Reshaping a nanobody against a barrier-to-autointegration factor-like protein

The surface this nanobody covers is mostly helical, with hydrophobic side chains lying among charged ones and short stretches of loop. It belongs to a barrier-to-autointegration factor-like protein from the fish Cololabis saira.

Target sequence: MADDTKKHRAFVAELMWSKPVTALPGIGEKKLGKNLRTQGFTRASAVLGHFVQMGRDPEKFKKWLKDDIRAKIHQADLCTRALVEWCDAFL

Starting nanobody: QVQLQESGGGLVQPGGSLRLSCAASGTIISEHVMGWYRQAPGKERELVASILSVGLTLYAESVEGRFTISRDNVKNTLYLQMNSLKPEDTAMYYCRDHGSNSWGQGTQVTVSS

Modelled complex:
Amino acid sequence: MADDTKKHRAFVAELMWSKPVTALPGIGEKKLGKNLRTQGFTRASAVLGHFVQMGRDPEKFKKWLKDDIRAKIHQADLCTRALVEWCDAFL
Amino acid sequence: QVQLQESGGGLVQPGGSLRLSCAASGTIISEHVMGWYRQAPGKERELVASILSVGLTLYAESVEGRFTISRDNVKNTLYLQMNSLKPEDTAMYYCRDHGSNSWGQGTQVTVSS
């Protein structure tokens, strides 16, 4: 049962693994995609990992996107909603 | 009382195409994660594709580039466009609403020469 949960999380993480950061809603190629890559986030899974490291806290993650990545409010909202929803559905 | 009704399955030759539909009632599919799953005889049900409420699409590696999940929010219908079909795609295909954890009854896809 716990092993099945671990296997499930590993499997669905692979679904996200190869996608670029621009696959995340609100993350365009020109500004936010570039900013994320400059900070070492080249894959959507790396951004998901950061969200998880922040305790899956939507407000902390949105603040990081706005302050450090320079996202506008609606961009941060879209990206964060995608990650929350992904985690709720697959983790 | 969420109801999901799949259609569009059938017999097709390798390399062919099919479009599956999932008509939904009792739920608003644009507000939930929706998914297509498949189960071949003797195998466990596996995720094929999903679409999040915000539009992010995800695919199993085995179907990436060949299958496309989409939705029509006006008709409240989920789609799976399946191109370049292979015999290993043969399975019963199920629509799932992750919000209510509801499943359809499935539609059979058979790919054989």

Residues are numbered sequentially along each chain, without an antibody numbering scheme. Each round changes the running best, initially the starting nanobody. All structures and binding outcomes here are computed, and none has been measured.

Q: Binder Val33, in CDR1, rests against target Glu85, Ala89 and Phe90. Does Val33Ile make the association less stable?

A: Yes, it is predicted to be less stable, and Val33 stays. The variant has no reliable pose, so we can only infer that the site lacks room for an extra carbon.

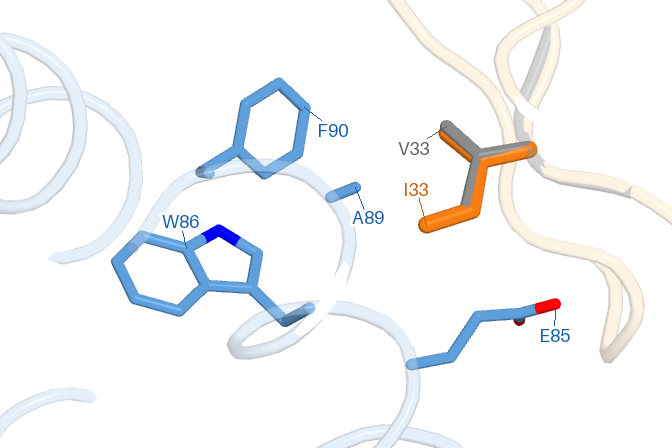
Val33Ile, overlaid on the earlier pose near target Glu85, Trp86, Ala89 and Phe90, with the old side chain gray, the new one orange and target residues blue. These views use one predicted model apiece and draw its polar contacts as dashes; a bond that most other predictions lack is treated as absent in the text.

Q: Binder Ser53, in CDR2, hydrogen bonds to target Glu85 through both backbone and side chain. How does Ser53Ala affect the thermodynamic favourability of binding?

A: Predicted favourability goes up, and Ala53 is kept. The hydroxyl is gone, but the backbone bond survives and binder Val54 adds its own to Glu85. The loop may hold this glutamate better by backbone alone.

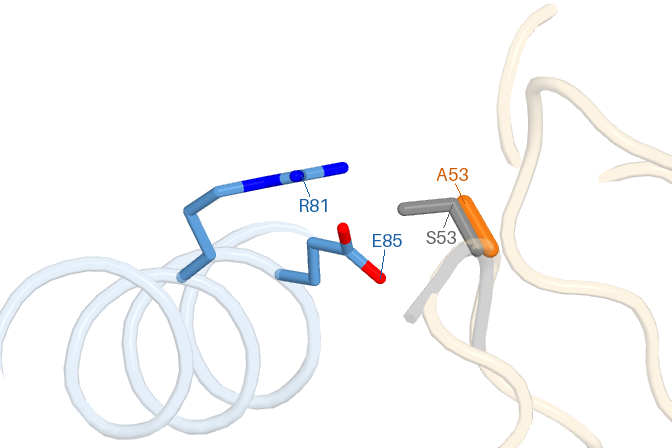
Ser53Ala with target Arg81 and Glu85.

Q: Binder Ala53 holds target Glu85 through its backbone. With Ala53Arg, is binding tightened or loosened?

A: Greatly loosened, by the look of the prediction, so Ala53 stays. No convincing pose emerges. Arginine could pair with glutamate in principle, but its bulk probably disrupts the loop's close approach.

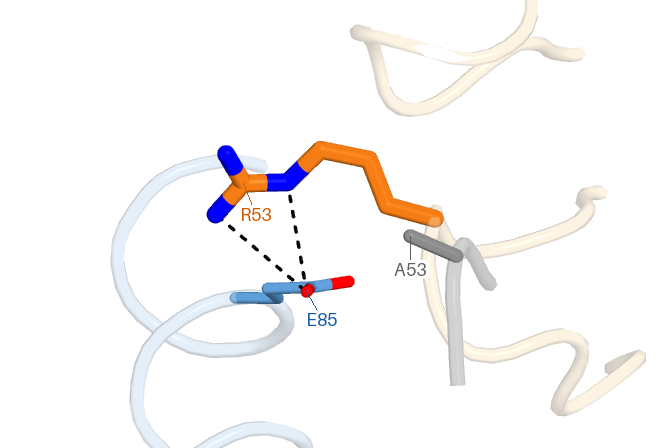
Ala53Arg with target Glu85.

Q: In CDR2, binder Leu52 touches target Ala82 and Trp86, Leu56 touches Trp17 and Pro25, and Tyr59 grazes Met16 and Lys19. How should Leu52Ala/Leu56Thr/Tyr59Arg rank against the running best?

A: Far below it in predicted binding, and all three are dropped. The complex cannot be placed with confidence. Shrinking two leucines plausibly costs hydrophobic contact, and arginine may repel Lys19, but the effects cannot be separated.

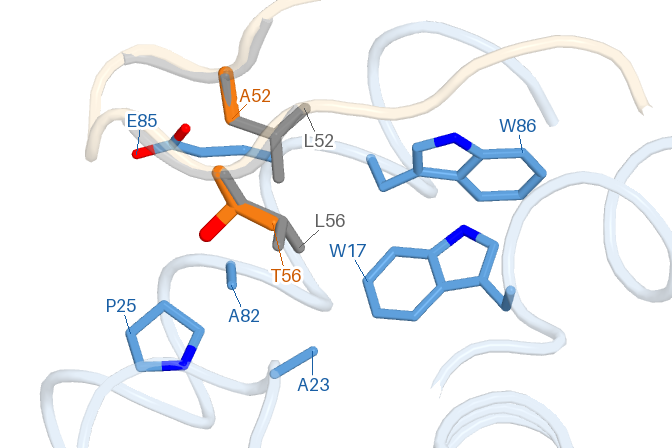
Leu52Ala and Leu56Thr, overlaid on the earlier pose near target Trp17, Pro25, Ala82 and Trp86.

Q: Binder Leu52 lies against target Ala82 and Trp86. Does Leu52Ser make the association less stable?

A: Yes, much less stable in the model, and Leu52 remains. There is no dependable pose, but a small polar side chain seems a poor cover for this nonpolar patch.

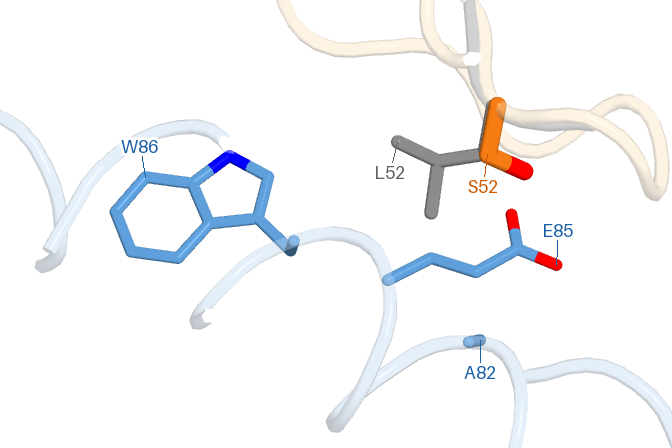
Leu52Ser, overlaid on the earlier pose near target Ala82, Glu85 and Trp86.

Q: Binder Glu31, in CDR1, has no lasting contact with the target. What does Glu31Pro do to the favourability of binding?

A: Computed favourability falls sharply, so Glu31 stays. The pose becomes uncertain, and contacts do not explain why. Proline restricts the backbone and may distort the loop leading to binder Val33.

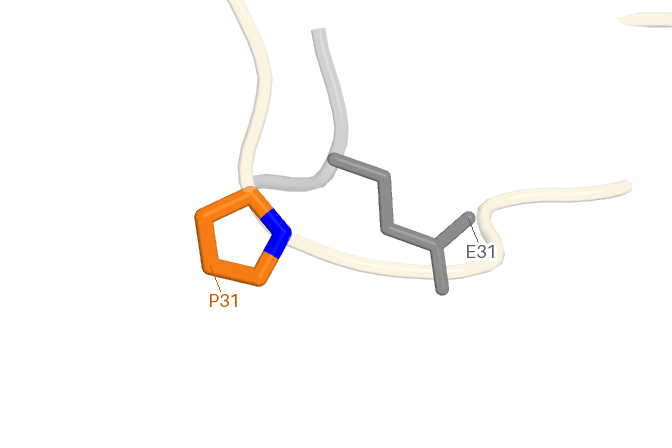
Glu31Pro, with no target residue close enough to draw.

Q: Binder Val54, in CDR2, meets target Arg81, Ala82 and Glu85, with a backbone hydrogen bond to Glu85. Does Val54Tyr tighten or loosen binding?

A: The prediction is much looser binding, and Val54 is retained. No trustworthy pose is found. The ring may be too large to sit against the helix while the backbone reaches Glu85.

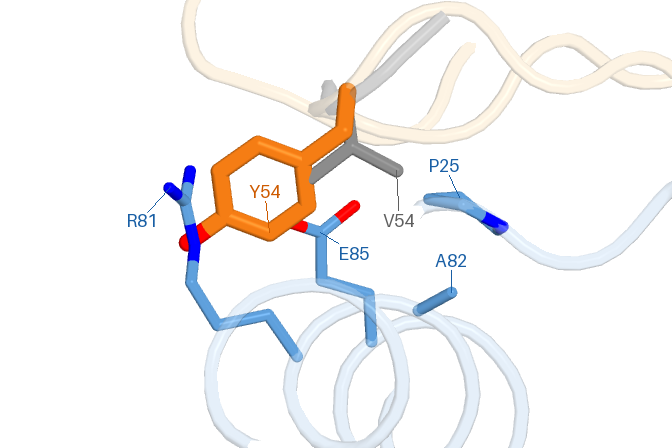
Val54Tyr, overlaid on the earlier pose near target Pro25, Arg81, Ala82 and Glu85.

Q: Binder Leu56 contacts target Trp17 and Pro25. Where should Leu56Trp rank against the running best?

A: Above it in predicted binding, and Trp56 is carried forward. It spreads across target Met16, Ala23, Leu24, Pro25 and Ala82 and hydrogen bonds to the Ala23 backbone. Tryptophan likely suits this spot by combining a broad nonpolar face with a hydrogen bond donor.

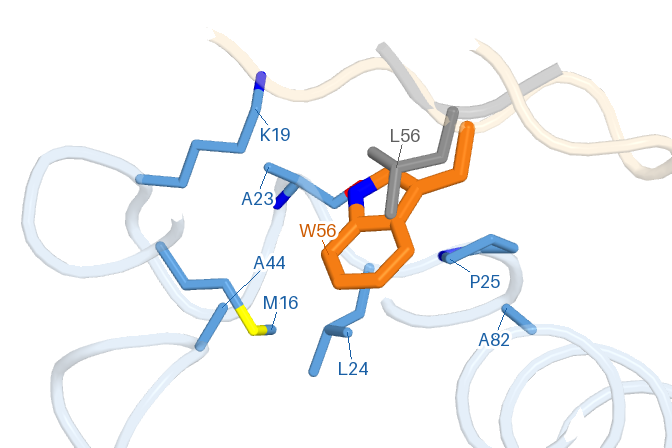
Leu56Trp with target Met16, Ala23, Leu24, Pro25 and Ala82.

Q: Binder Leu52 now touches target Ala82, Glu85 and Trp86. Does Leu52Val make the association less stable?

A: No, predicted stability is about the same, and the running best keeps leucine. Valine reaches the same residues, while binder Tyr59 gains a backbone hydrogen bond to target Lys19. A smaller side chain apparently suffices if it is branched and hydrophobic.

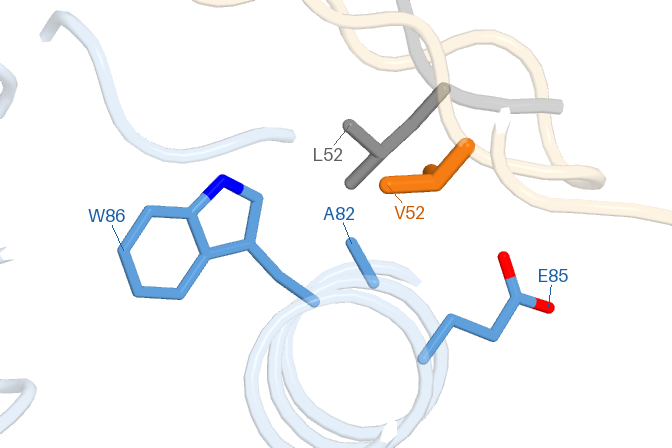
Leu52Val with target Ala82, Glu85 and Trp86.

Q: Binder Tyr59 only brushes target Leu15 and Lys19. How is the favourability of binding affected by Tyr59Asp?

A: It goes down in the calculation, so Tyr59 stays for this design. Aspartate does form a salt bridge with Lys19, and the contacts leave the decline unexplained. In this setting, the charge pair may not repay the loss of the ring.

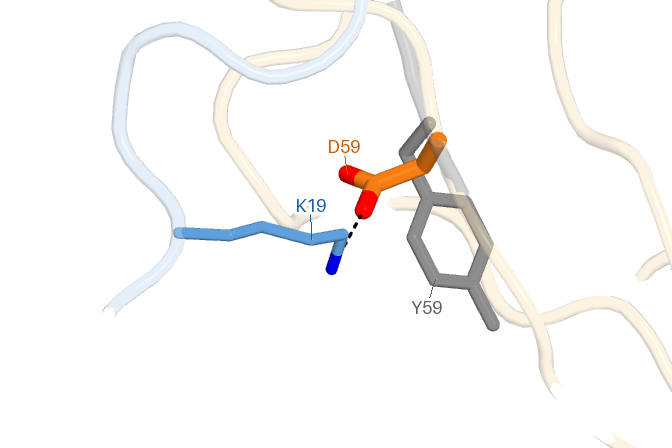
Tyr59Asp with target Lys19.

Q: Binder Ser50, in CDR2, sits against target Phe90. With Ser50Asp, is binding tightened or loosened?

A: Strongly loosened, the model suggests, and Ser50 is kept. The variant finds no clear pose. Burying a carboxylate against a phenyl ring is probably costly, since it loses water without gaining a charged partner.

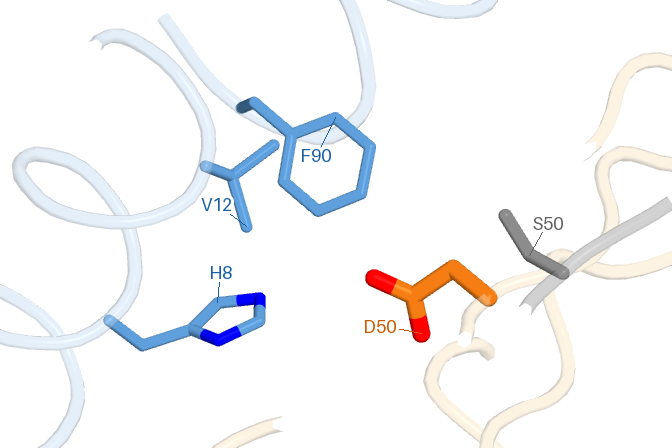
Ser50Asp with target His8, Val12 and Phe90.

Q: Binder Val33 still contacts target Glu85, Ala89 and Phe90. How should Val33Ala rank against the running best?

A: Below it in expected binding, so valine remains. Alanine only skims Glu85 and Ala89 and loses Phe90. With isoleucine also disfavoured, the site appears to need something valine-sized.

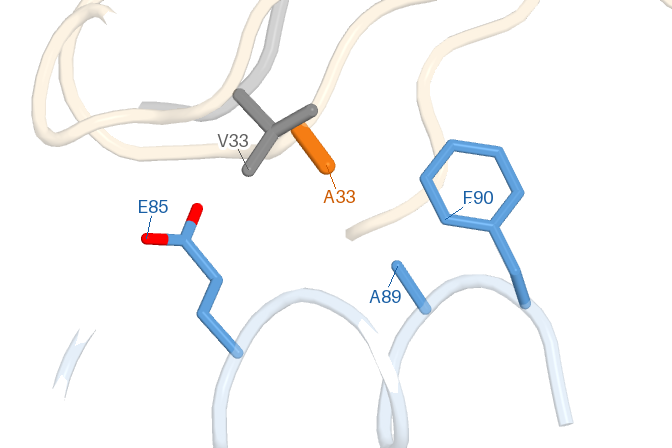
Val33Ala with target Glu85, Ala89 and Phe90.

Q: Binder Leu52 covers target Ala82, Glu85 and Trp86. Does Leu52Phe make the association less stable?

A: No, it is predicted to be more stable, and Phe52 joins the running best. The ring meets Glu85, Trp86 and Phe90, giving up Ala82. Binder Tyr59 gains a backbone hydrogen bond to target Lys19, and binder Glu61 a hydrogen bond to Ser18, while binder Ser50 loses Phe90 and Leu58 loses Trp86. Aromatic contact plausibly helps, though the wider rearrangement may contribute.

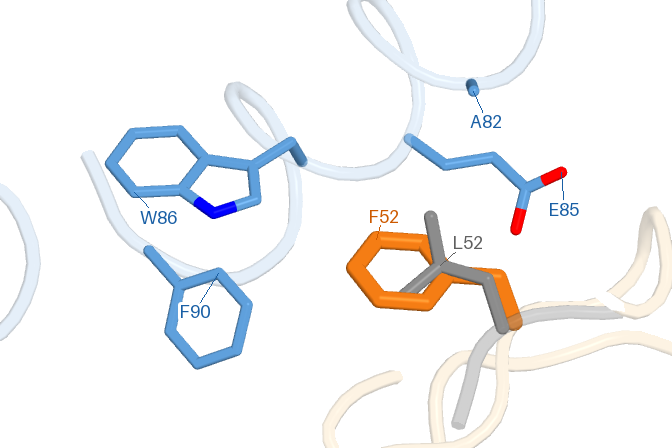
Leu52Phe with target Ala82, Glu85, Trp86 and Phe90.

Q: Binder His98, in CDR3, touches target Ala89 and Phe90 and hydrogen bonds to the Ala89 backbone. What happens to the favourability of binding with His98Trp?

A: It drops steeply in the prediction, and His98 stays. Tryptophan touches the same residues without the hydrogen bond. Binder Val33 also loses contact with target Glu85, and binder Glu61 its bond to Ser18, suggesting that the larger ring nudges the nanobody out of position.

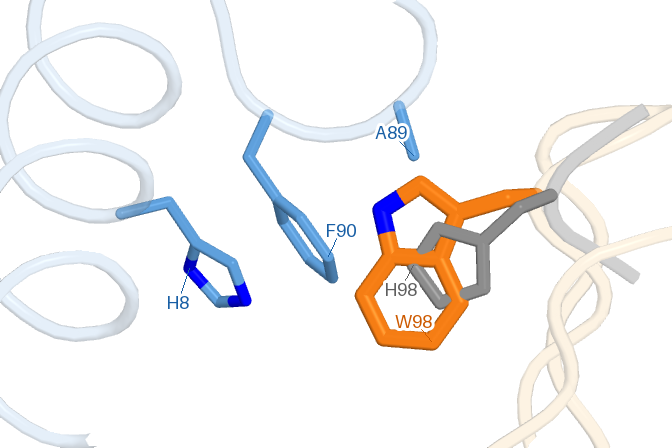
His98Trp with target His8, Ala89 and Phe90.

Q: Binder Thr57, in CDR2, has no persistent target contact in the running best. Does Thr57Glu tighten or loosen binding?

A: Seemingly neither, going by the prediction, so Thr57 is left in place. Glutamate finds no steady partner either and probably faces solvent. Binder Glu46 loses contact with target Phe11, at no evident cost.

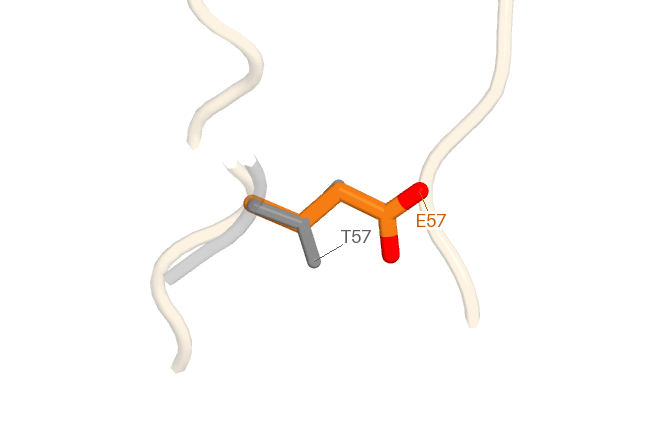
Thr57Glu, with no target residue close enough to draw.

Q: Binder Phe52 touches target Glu85, Trp86 and Phe90, Tyr59 bonds through its backbone to Lys19, and Asn101, in CDR3, makes no steady contact. How should Phe52Val/Tyr59Asp/Asn101Asp rank against the running best?

A: Above it in predicted binding, and all three are kept. Val52 meets target Ala82, Glu85 and Trp86. Asp59 retains the backbone bond and adds a salt bridge to Lys19, while Asp101 has no regular partner. Binder Ser50 regains target Phe90 and hydrogen bonds to Trp86, and binder Leu47 moves from Leu15 to Met16. Binder Trp56 loses target Leu24, and binder Glu46 loses Phe11.

Tried singly on an earlier design, Val52 was neutral and Asp59 unfavourable, and Asp101 was never tried alone. The changes may work together, but none can take the credit.

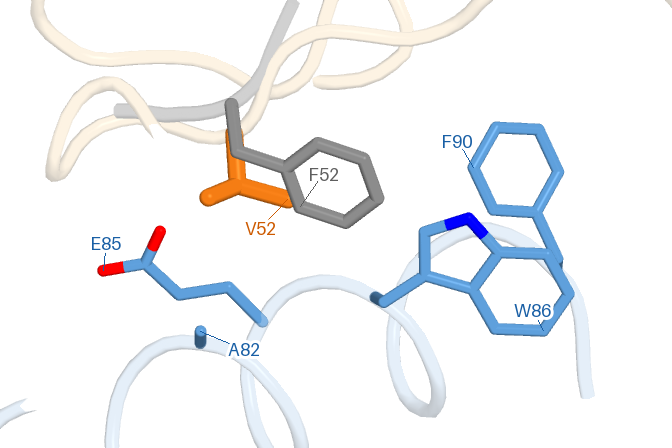
Phe52Val with target Ala82, Glu85, Trp86 and Phe90.

That design is the overall best, differing from the start by Leu52Val/Ser53Ala/Leu56Trp/Tyr59Asp/Asn101Asp. It is predicted to bind far better than the starting nanobody, with moderate confidence in the modelled interface.

Final nanobody: QVQLQESGGGLVQPGGSLRLSCAASGTIISEHVMGWYRQAPGKERELVASIVAVGWTLDAESVEGRFTISRDNVKNTLYLQMNSLKPEDTAMYYCRDHGSDSWGQGTQVTVSS

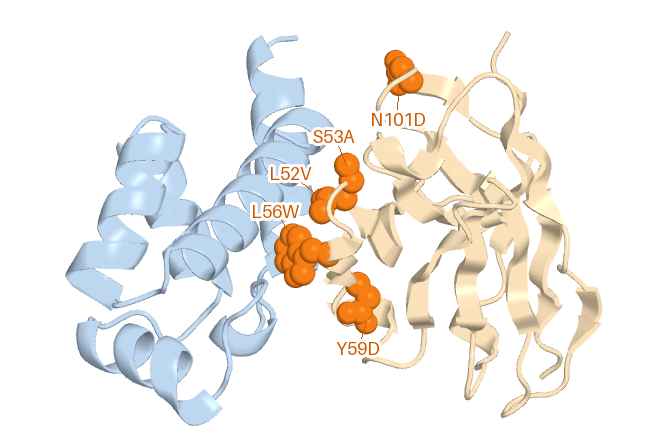
The whole final complex, with the target pale blue, the binder pale orange and the side chains that differ from the start as orange spheres.

So what does this target want? The predictions favour an interface carried mainly by CDR2. Binder position 52 needs a hydrophobic side chain against target Trp86, with valine, leucine and phenylalanine all workable. Compact residues at binder positions 53 and 54, here alanine and valine, let the backbone hydrogen bond to target Glu85. Position 56 favours tryptophan, which covers target Pro25 and bonds to the Ala23 backbone.

Around target Ala89 and Phe90, the predictions favour valine at binder position 33, a small uncharged residue at 50 and histidine over tryptophan at 98. Binder Asp59 and framework Glu61 pair with target Lys19 in the final model, though Asp59 is favoured only in combination. The predictions argue against resizing binder Val33, adding bulk at 53, 54 or 98, and placing serine at 52, aspartate at 50 or proline at 31.